Editing a minibinder against a DUF4325 protein

The target is a DUF4325 domain-containing protein from Companilactobacillus.

Target sequence: MKKIVIQKVINNSLAVNTEQGKMVFTVINEALNHGEKITIDFTGLSTITTAFLNLSIGRLYQMNTQEELKERINVDLSTLSLYQQEKLQRVIDNVKVKIDDEKLNEG

Starting binder: MDKLLEELLDALAAIVGEKDVKEILEKNPEFARLISELVRGIKTGTDATTTAAKIFRYLYKNFGPDAADDFLAIFLSLREERRRRRQ

The two are predicted to dock like this:
Amino acid sequence: MKKIVIQKVINNSLAVNTEQGKMVFTVINEALNHGEKITIDFTGLSTITTAFLNLSIGRLYQMNTQEELKERINVDLSTLSLYQQEKLQRVIDNVKVKIDDEKLNEG
Amino acid sequence: MDKLLEELLDALAAIVGEKDVKEILEKNPEFARLISELVRGIKTGTDATTTAAKIFRYLYKNFGPDAADDFLAIFLSLREERRRRRQ
């Protein structure tokens, strides 16, 4: 199991911009491509925006099913406040809604 | 460019899209003034709550609740840092 500490990837306590989102996505995606199981650790972040989460975590769910990611990715919830946990859950849920809308429009 | 302003604009660019931030600032002088006023208020320790509320409402109306919430989180973080430095 590989632990990915977001604060150390972006070298910043504010996880808020596009470059940071791309960096974190790349690190996670490369680990997944190598068949690794990972734990995502949010220790040391004072601010986490929905925009950042969409570009880093949400993007993974756009490219993979939740079933595939469930066995490979563990989010360390103890490193997130309840507010931040809710924000992350909304990011993941919104990806699912977009996929369902696309299937409906095709039908 | 002021480092605080740059950091705020980089975060806003992620929230609303890079082209949209530049276009917003160029075509909305009042929004640009509000951003400048916010940065000045944070740096000087002046109460910037009214300014932040106007920016929040603009983002909520034009880009939705997640965009406004992201901005609020950034503003509160910056304000808390300044408050602690004065304690």

All structures and effects here come from computation, and none is measured in an experiment.

Round 1. Computed for A14L+S77P: much weaker binding to the target. In the starting binder, Ala14 in helix 1 rests against target Asn17, and Ser77 in helix 5 hydrogen-bonds to target Thr47. The variant has no dependable placement. Leucine may crowd the first site and proline may distort the helix at the second. The starting design remains the incumbent.

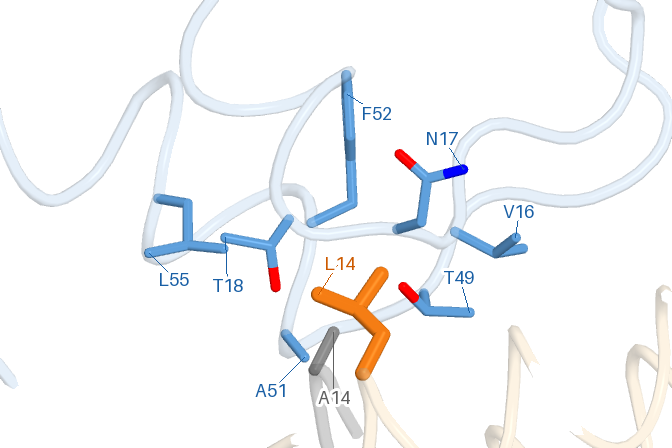
A14L near target Val16, Asn17 and Thr18, with the old side chain gray, the new one orange and target residues blue. Here and below, any dashes link polar atoms that lie close in one sampled model; the text goes by what most predictions agree on, which may be fewer bonds.

Round 2. My guess from the modelling is that A73L+E81Q greatly strengthens binding. In helix 5, Ala73 only grazes target Thr47, while Leu73 also reaches Ile48, Tyr83 and Lys87, all lightly. Gln81 brushes target Leu14, where Glu81 has no lasting partner, and binder Ser77 now leans on Leu14 too. Broader coverage may explain the gain. Both edits enter the incumbent.

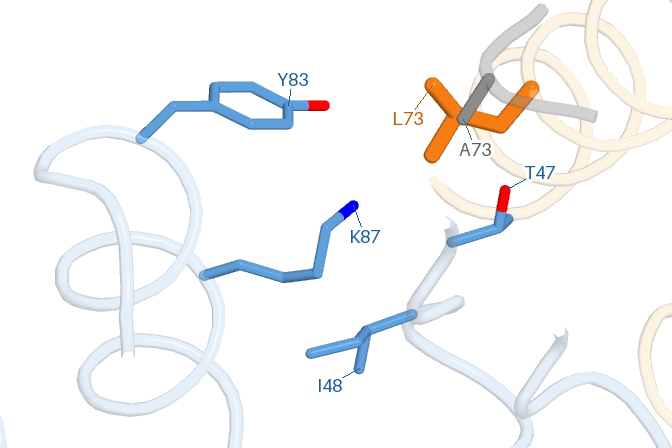
A73L with target Thr47, Ile48, Tyr83 and Lys87.

Round 3. Upon A11S+D66T+D69Q, the complex is predicted to form far less readily. In the incumbent, Ala11 meets target Val16, Asp66 meets Thr50, and Asp69 makes a hydrogen bond to Tyr83 and a salt bridge to Lys87. The variant cannot be placed reliably. Removing two negative charges while putting a hydroxyl beside a valine may be too much together. All are dropped.

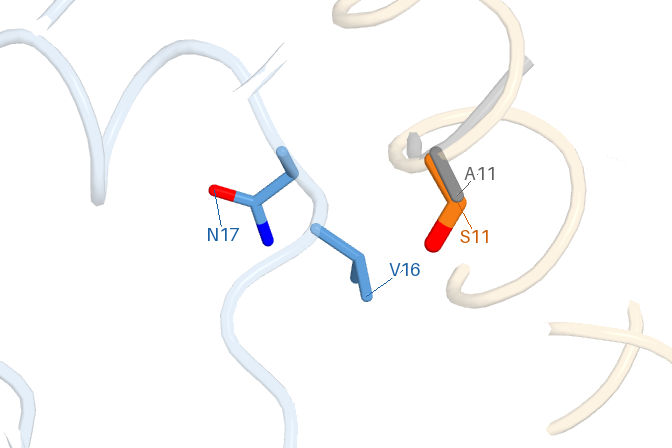
A11S, overlaid on the earlier pose, with target Val16 and Asn17.

Round 4. According to the prediction, A11E+A14Y+L73F makes the binder much worse at holding the target. The two alanines that sit against target Val16 and Asn17 become a charged residue and an aromatic one, and lightly engaged Leu73 becomes a ring. No trustworthy arrangement emerges, plausibly because of crowding. The incumbent stays.

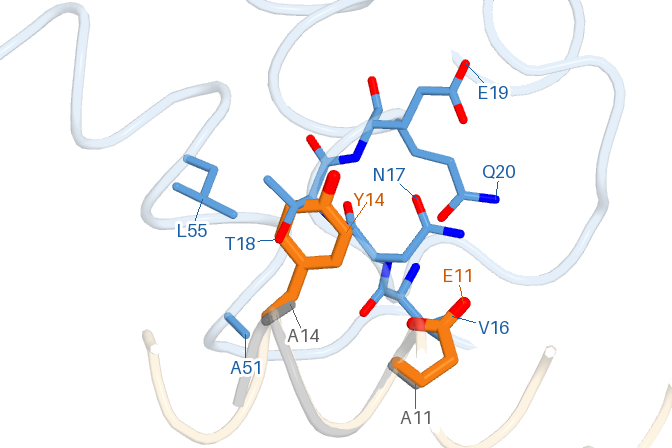
A14Y and A11E, overlaid on the earlier pose, near target Val16, Asn17 and Thr18.

Round 5. For the A11L+Q81N variant, predicted binding deteriorates sharply. Leu11 lies against target Asn17 instead of Val16, and binder Ala14 loses Asn17. The shorter Asn81 no longer reaches target Leu14, and binder Ser77 loses that contact too. I infer that the larger residue at 11 may displace helix 1, though the edit at 81 could contribute. Neither is kept.

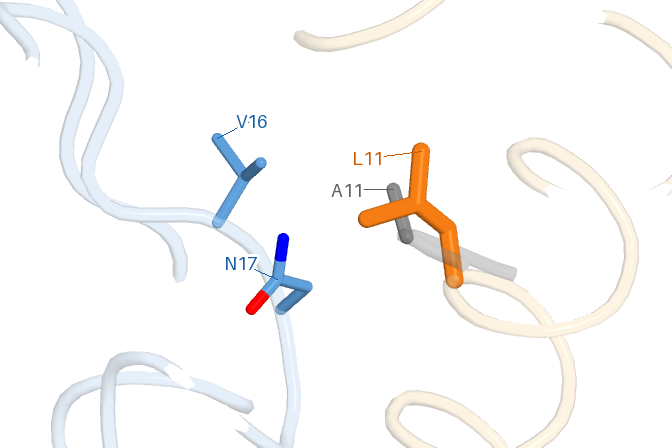
A11L with target Val16 and Asn17.

Round 6. Computed for A14T+L73Y: far weaker binding, with no credible docking. Threonine adds a branch where Ala14 meets target Asn17, and tyrosine puts a large ring where Leu73 skims target Thr47, Ile48, Tyr83 and Lys87. Either could obstruct a close approach. The incumbent is unchanged.

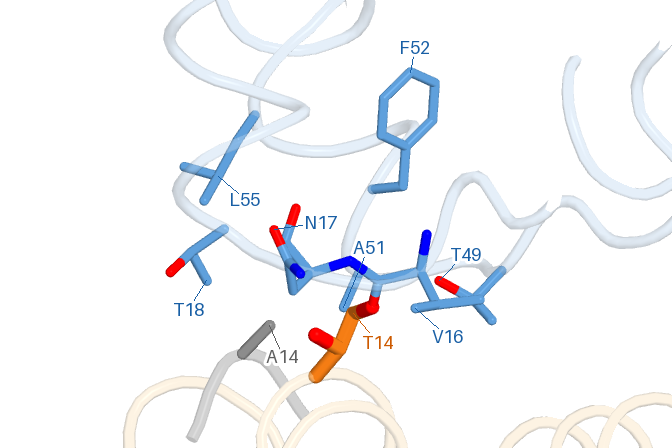
A14T near target Val16, Asn17 and Thr18.

Round 7. My guess from the prediction is that A14Y+D70H+L73T severely weakens binding. Binder Asp70 nestles against target Thr49 and Thr50 and hydrogen-bonds to the backbone of Thr50 and Ala51. A carboxylate suits exposed backbone NH groups, and histidine would struggle to replace it. The variant's position is unresolved, but with 14 and 73 also changed, the cause is open. All are discarded.

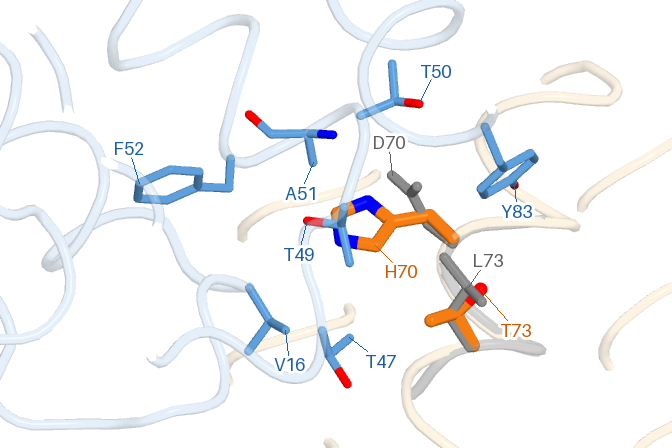
D70H and L73T, overlaid on the earlier pose, near target Thr47, Thr49, Thr50 and Ala51.

Round 8. Upon D66Q+D70T, the modelled complex forms much less readily, and no firm pose appears. Both aspartates adjoin target Thr50 in the incumbent, and both replacements are neutral. I suspect the loss of Asp70's bonds to the target backbone, although this pair cannot establish that. The aspartates stay.

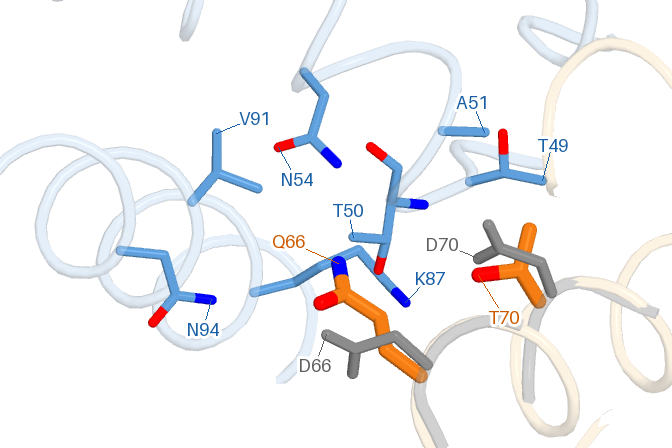
D70T and D66Q, overlaid on the earlier pose, near target Thr49, Thr50 and Ala51.

Round 9. According to the prediction, M1V+A14V leaves the binder far worse at holding the target, with no settled placement. Binder Met1 is a loop residue without a steady partner, so suspicion falls on position 14. Even valine may be too wide against target Asn17, and it favors helices less than alanine does. Both edits are dropped.

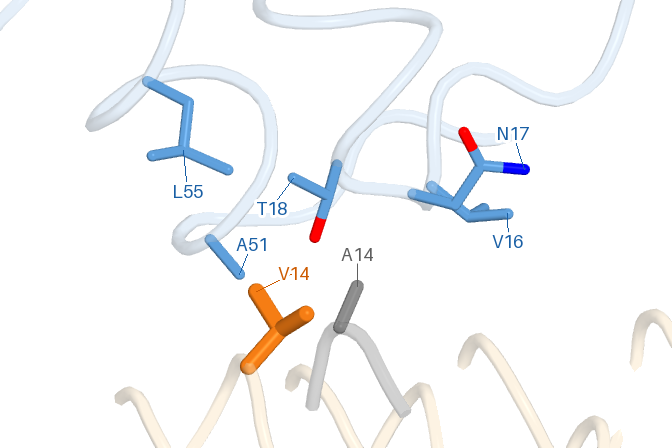
A14V near target Val16, Asn17 and Thr18.

Round 10. For the I74V+Q81F variant, predicted binding persists about unchanged. Ile74 in helix 5 spans target Val16 and Thr49, while the shorter valine keeps only Val16. Phe81 gives up glutamine's faint contact with target Leu14, and binder Asp70 gains a salt bridge to Lys87. These shifts may offset each other. The incumbent holds.

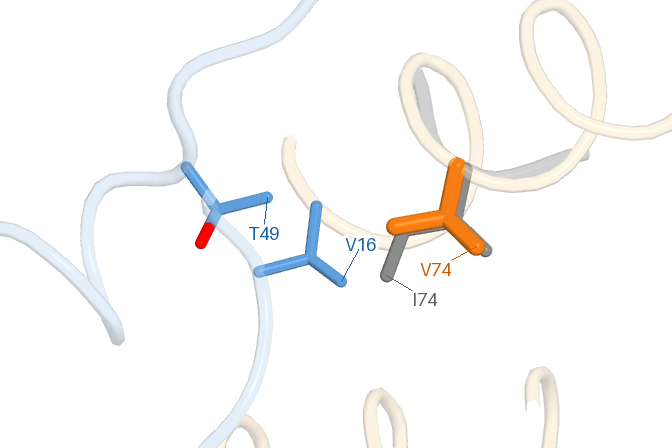
I74V with target Val16 and Thr49.

Round 11. Computed for A11M+I74E: much weaker binding. Binder Ala11 and Ile74 both cover target Val16, and the variant offers it a long methionine and a carboxylate instead. Its docking is uncertain. Burying a charge against valine should be costly, and methionine may not fit. Neither carries forward.

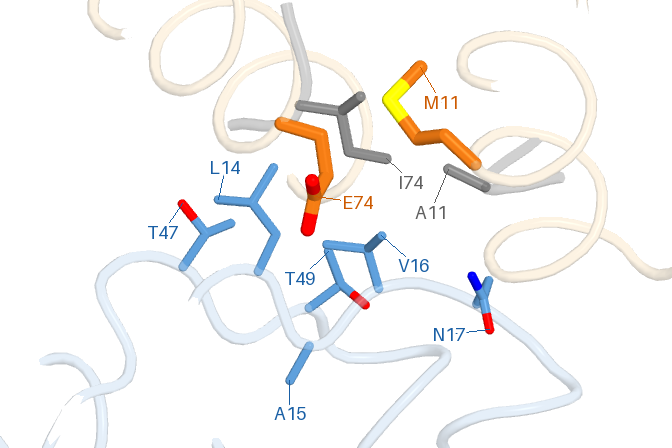
I74E and A11M, overlaid on the earlier pose, near target Val16, Asn17 and Thr49.

Round 12. My guess from the modelling is that L73A+I74Y+Q81E weakens binding greatly. Two edits undo round 2, so this is the starting binder plus I74Y. The start has a defined interface and this variant does not, which suggests tyrosine is too large for the space by target Val16 and Thr49. The incumbent stays.

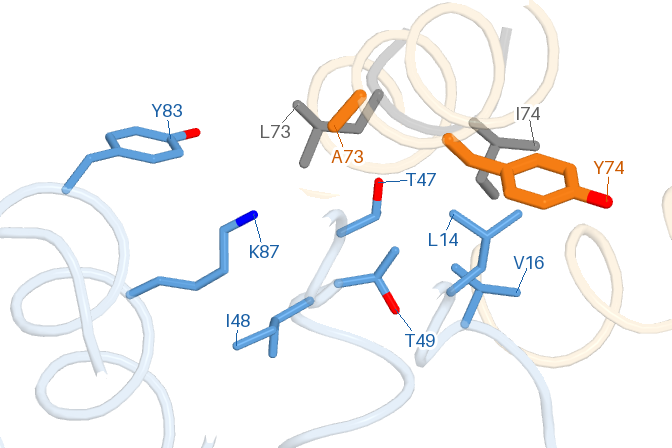
I74Y and L73A near target Val16, Thr47, Thr49 and Tyr83.

Round 13. Upon A13D+D69E, the complex is predicted to form more readily. Glu69 preserves aspartate's hydrogen bond to target Tyr83 and salt bridge to Lys87, and it also lies against the tyrosine, probably thanks to its extra methylene. In helix 1, Asp13 loses alanine's slight touch on target Thr18. The contacts point toward Glu69, but the edits are not separated. Both join the incumbent.

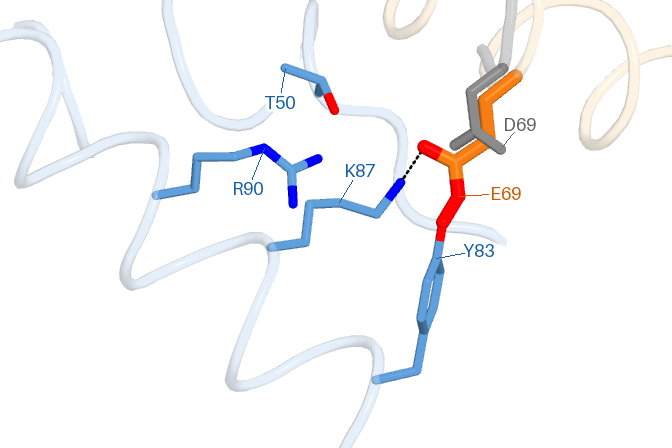
D69E with target Thr50, Tyr83, Lys87 and Arg90.

Round 14. According to the prediction, D66T+E69D+Q81R makes the binder about as good as before at holding the target. Thr66 keeps target Thr50 but loses the salt bridge that Asp66 now makes to Arg90. Asp69 holds neither Tyr83 nor Lys87, and Arg81 meets target Leu14 more loosely than glutamine does. Binder Ser77 gains packing against Thr47. The contacts do not explain why the losses cost so little. The incumbent is retained.

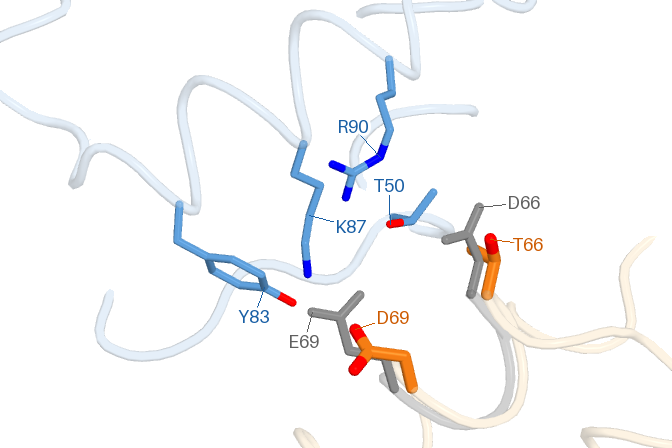
E69D and D66T with target Thr50, Tyr83, Lys87 and Arg90.

Round 15. For the E69H+L73I variant, predicted binding deteriorates badly, leaving no reliable pose. Histidine cannot reproduce Glu69's salt bridge to target Lys87, but round 14 tolerates losing that bridge. The ring's shape, or isoleucine's branch near target Thr47 and Ile48, may matter more. Both edits are set aside.

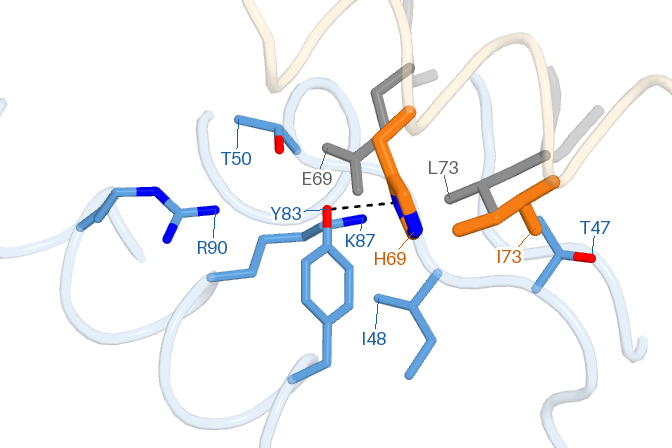
E69H and L73I near target Thr47, Ile48, Tyr83 and Lys87.

Round 16. Computed for I15A+E69D+L73A: far weaker binding, with the binder's position undetermined. The reversions shorten two side chains near target Lys87, yet both occur in the starting interface. The untried edit removes bulk from Ile15, which only skims target Ala51 but might support helix 1 within the binder's fold. None is kept.

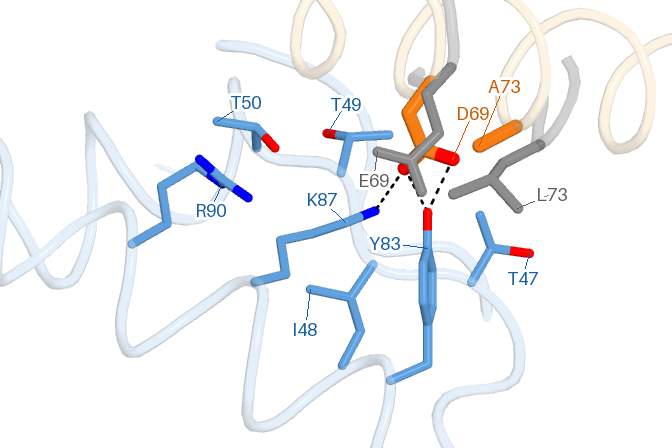
E69D and L73A near target Thr47, Tyr83 and Lys87.

Round 17. My guess from the prediction is that L73D+F75Y+S77A leaves binding roughly unchanged. Asp73 trades leucine's light contacts for packing and a hydrogen bond with target Tyr83 and a salt bridge to Lys87, so this position apparently need not be hydrophobic. Ala77 touches target Leu14 and Thr47 without serine's hydrogen bond, binder Asp70 gains a hydrogen bond to Thr50, and position 75 stays off the interface. The incumbent remains.

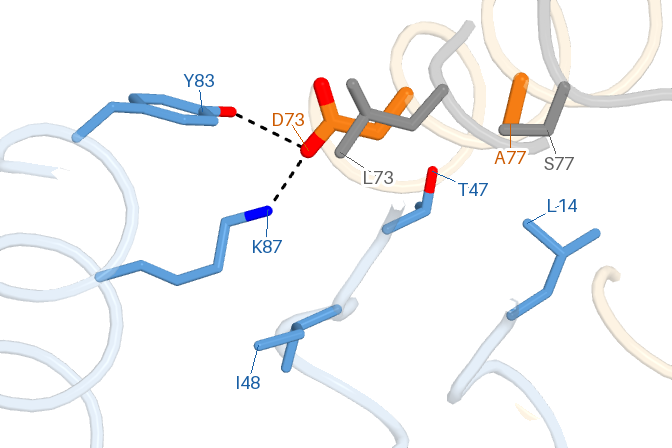
L73D and S77A with target Leu14, Thr47, Tyr83 and Lys87.

Round 18. Upon K19S+S77A+R82E, the modelled complex forms more readily. Ala77 keeps target Leu14 and gives up the hydrogen bond to Thr47. Binder positions 19, in a loop, and 82, in helix 5, have no lasting target contact before or after. The contacts do not account for the gain, which might reflect a more negative binder or alanine's preference for helices. All three enter the incumbent.

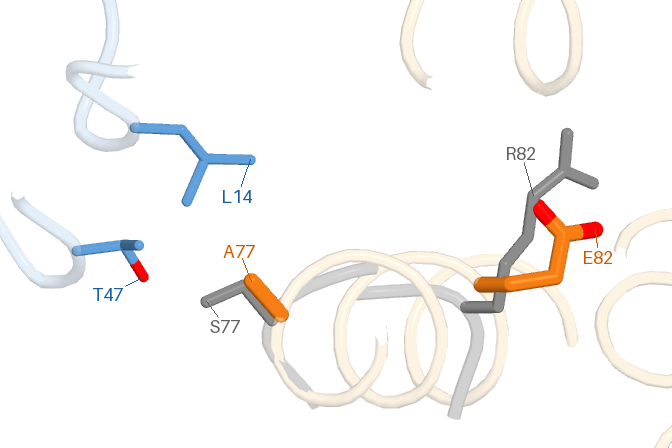
S77A and R82E with target Leu14 and Thr47.

This incumbent, carrying A13D+K19S+D69E+A73L+S77A+E81Q+R82E, is the best design overall. Its interface is confidently modelled, and it is predicted to bind far better than the start.

Final binder: MDKLLEELLDALDAIVGESDVKEILEKNPEFARLISELVRGIKTGTDATTTAAKIFRYLYKNFGPDAAEDFLLIFLALREQERRRRQ

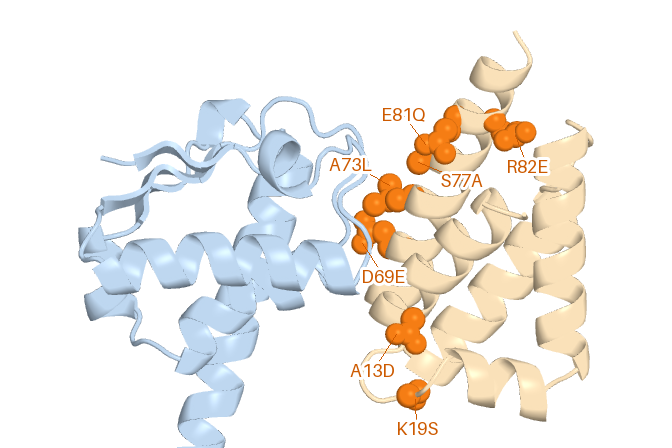
The final complex, with the target pale blue, the binder pale orange and side chains that differ from the start as orange spheres.

The predictions favor a binder that brings small residues to the target's Val16 and Asn17 loop. Alanine suits binder positions 11 and 14, and every variant replacing either fares far worse, though always alongside other edits. Position 74 favors isoleucine or valine over target Val16, and alanine at 77 is enough to meet target Leu14.

Further along helix 5, the predictions favor acids. Binder Asp70 engages the backbone of target Thr50 and Ala51, Glu69 reaches Tyr83 and Lys87, and Asp66 pairs with Arg90, although the last two can change without a clear net cost. Leucine at 73 and glutamine at 81 help as a pair, and aspartate at 73 is tolerated in one combination. The changes to avoid, judging mostly from combined edits, are larger residues at 11 or 14, rings at 69, 73 or 74, a charge at 74, proline at 77, trimming Ile15 and replacing Asp70.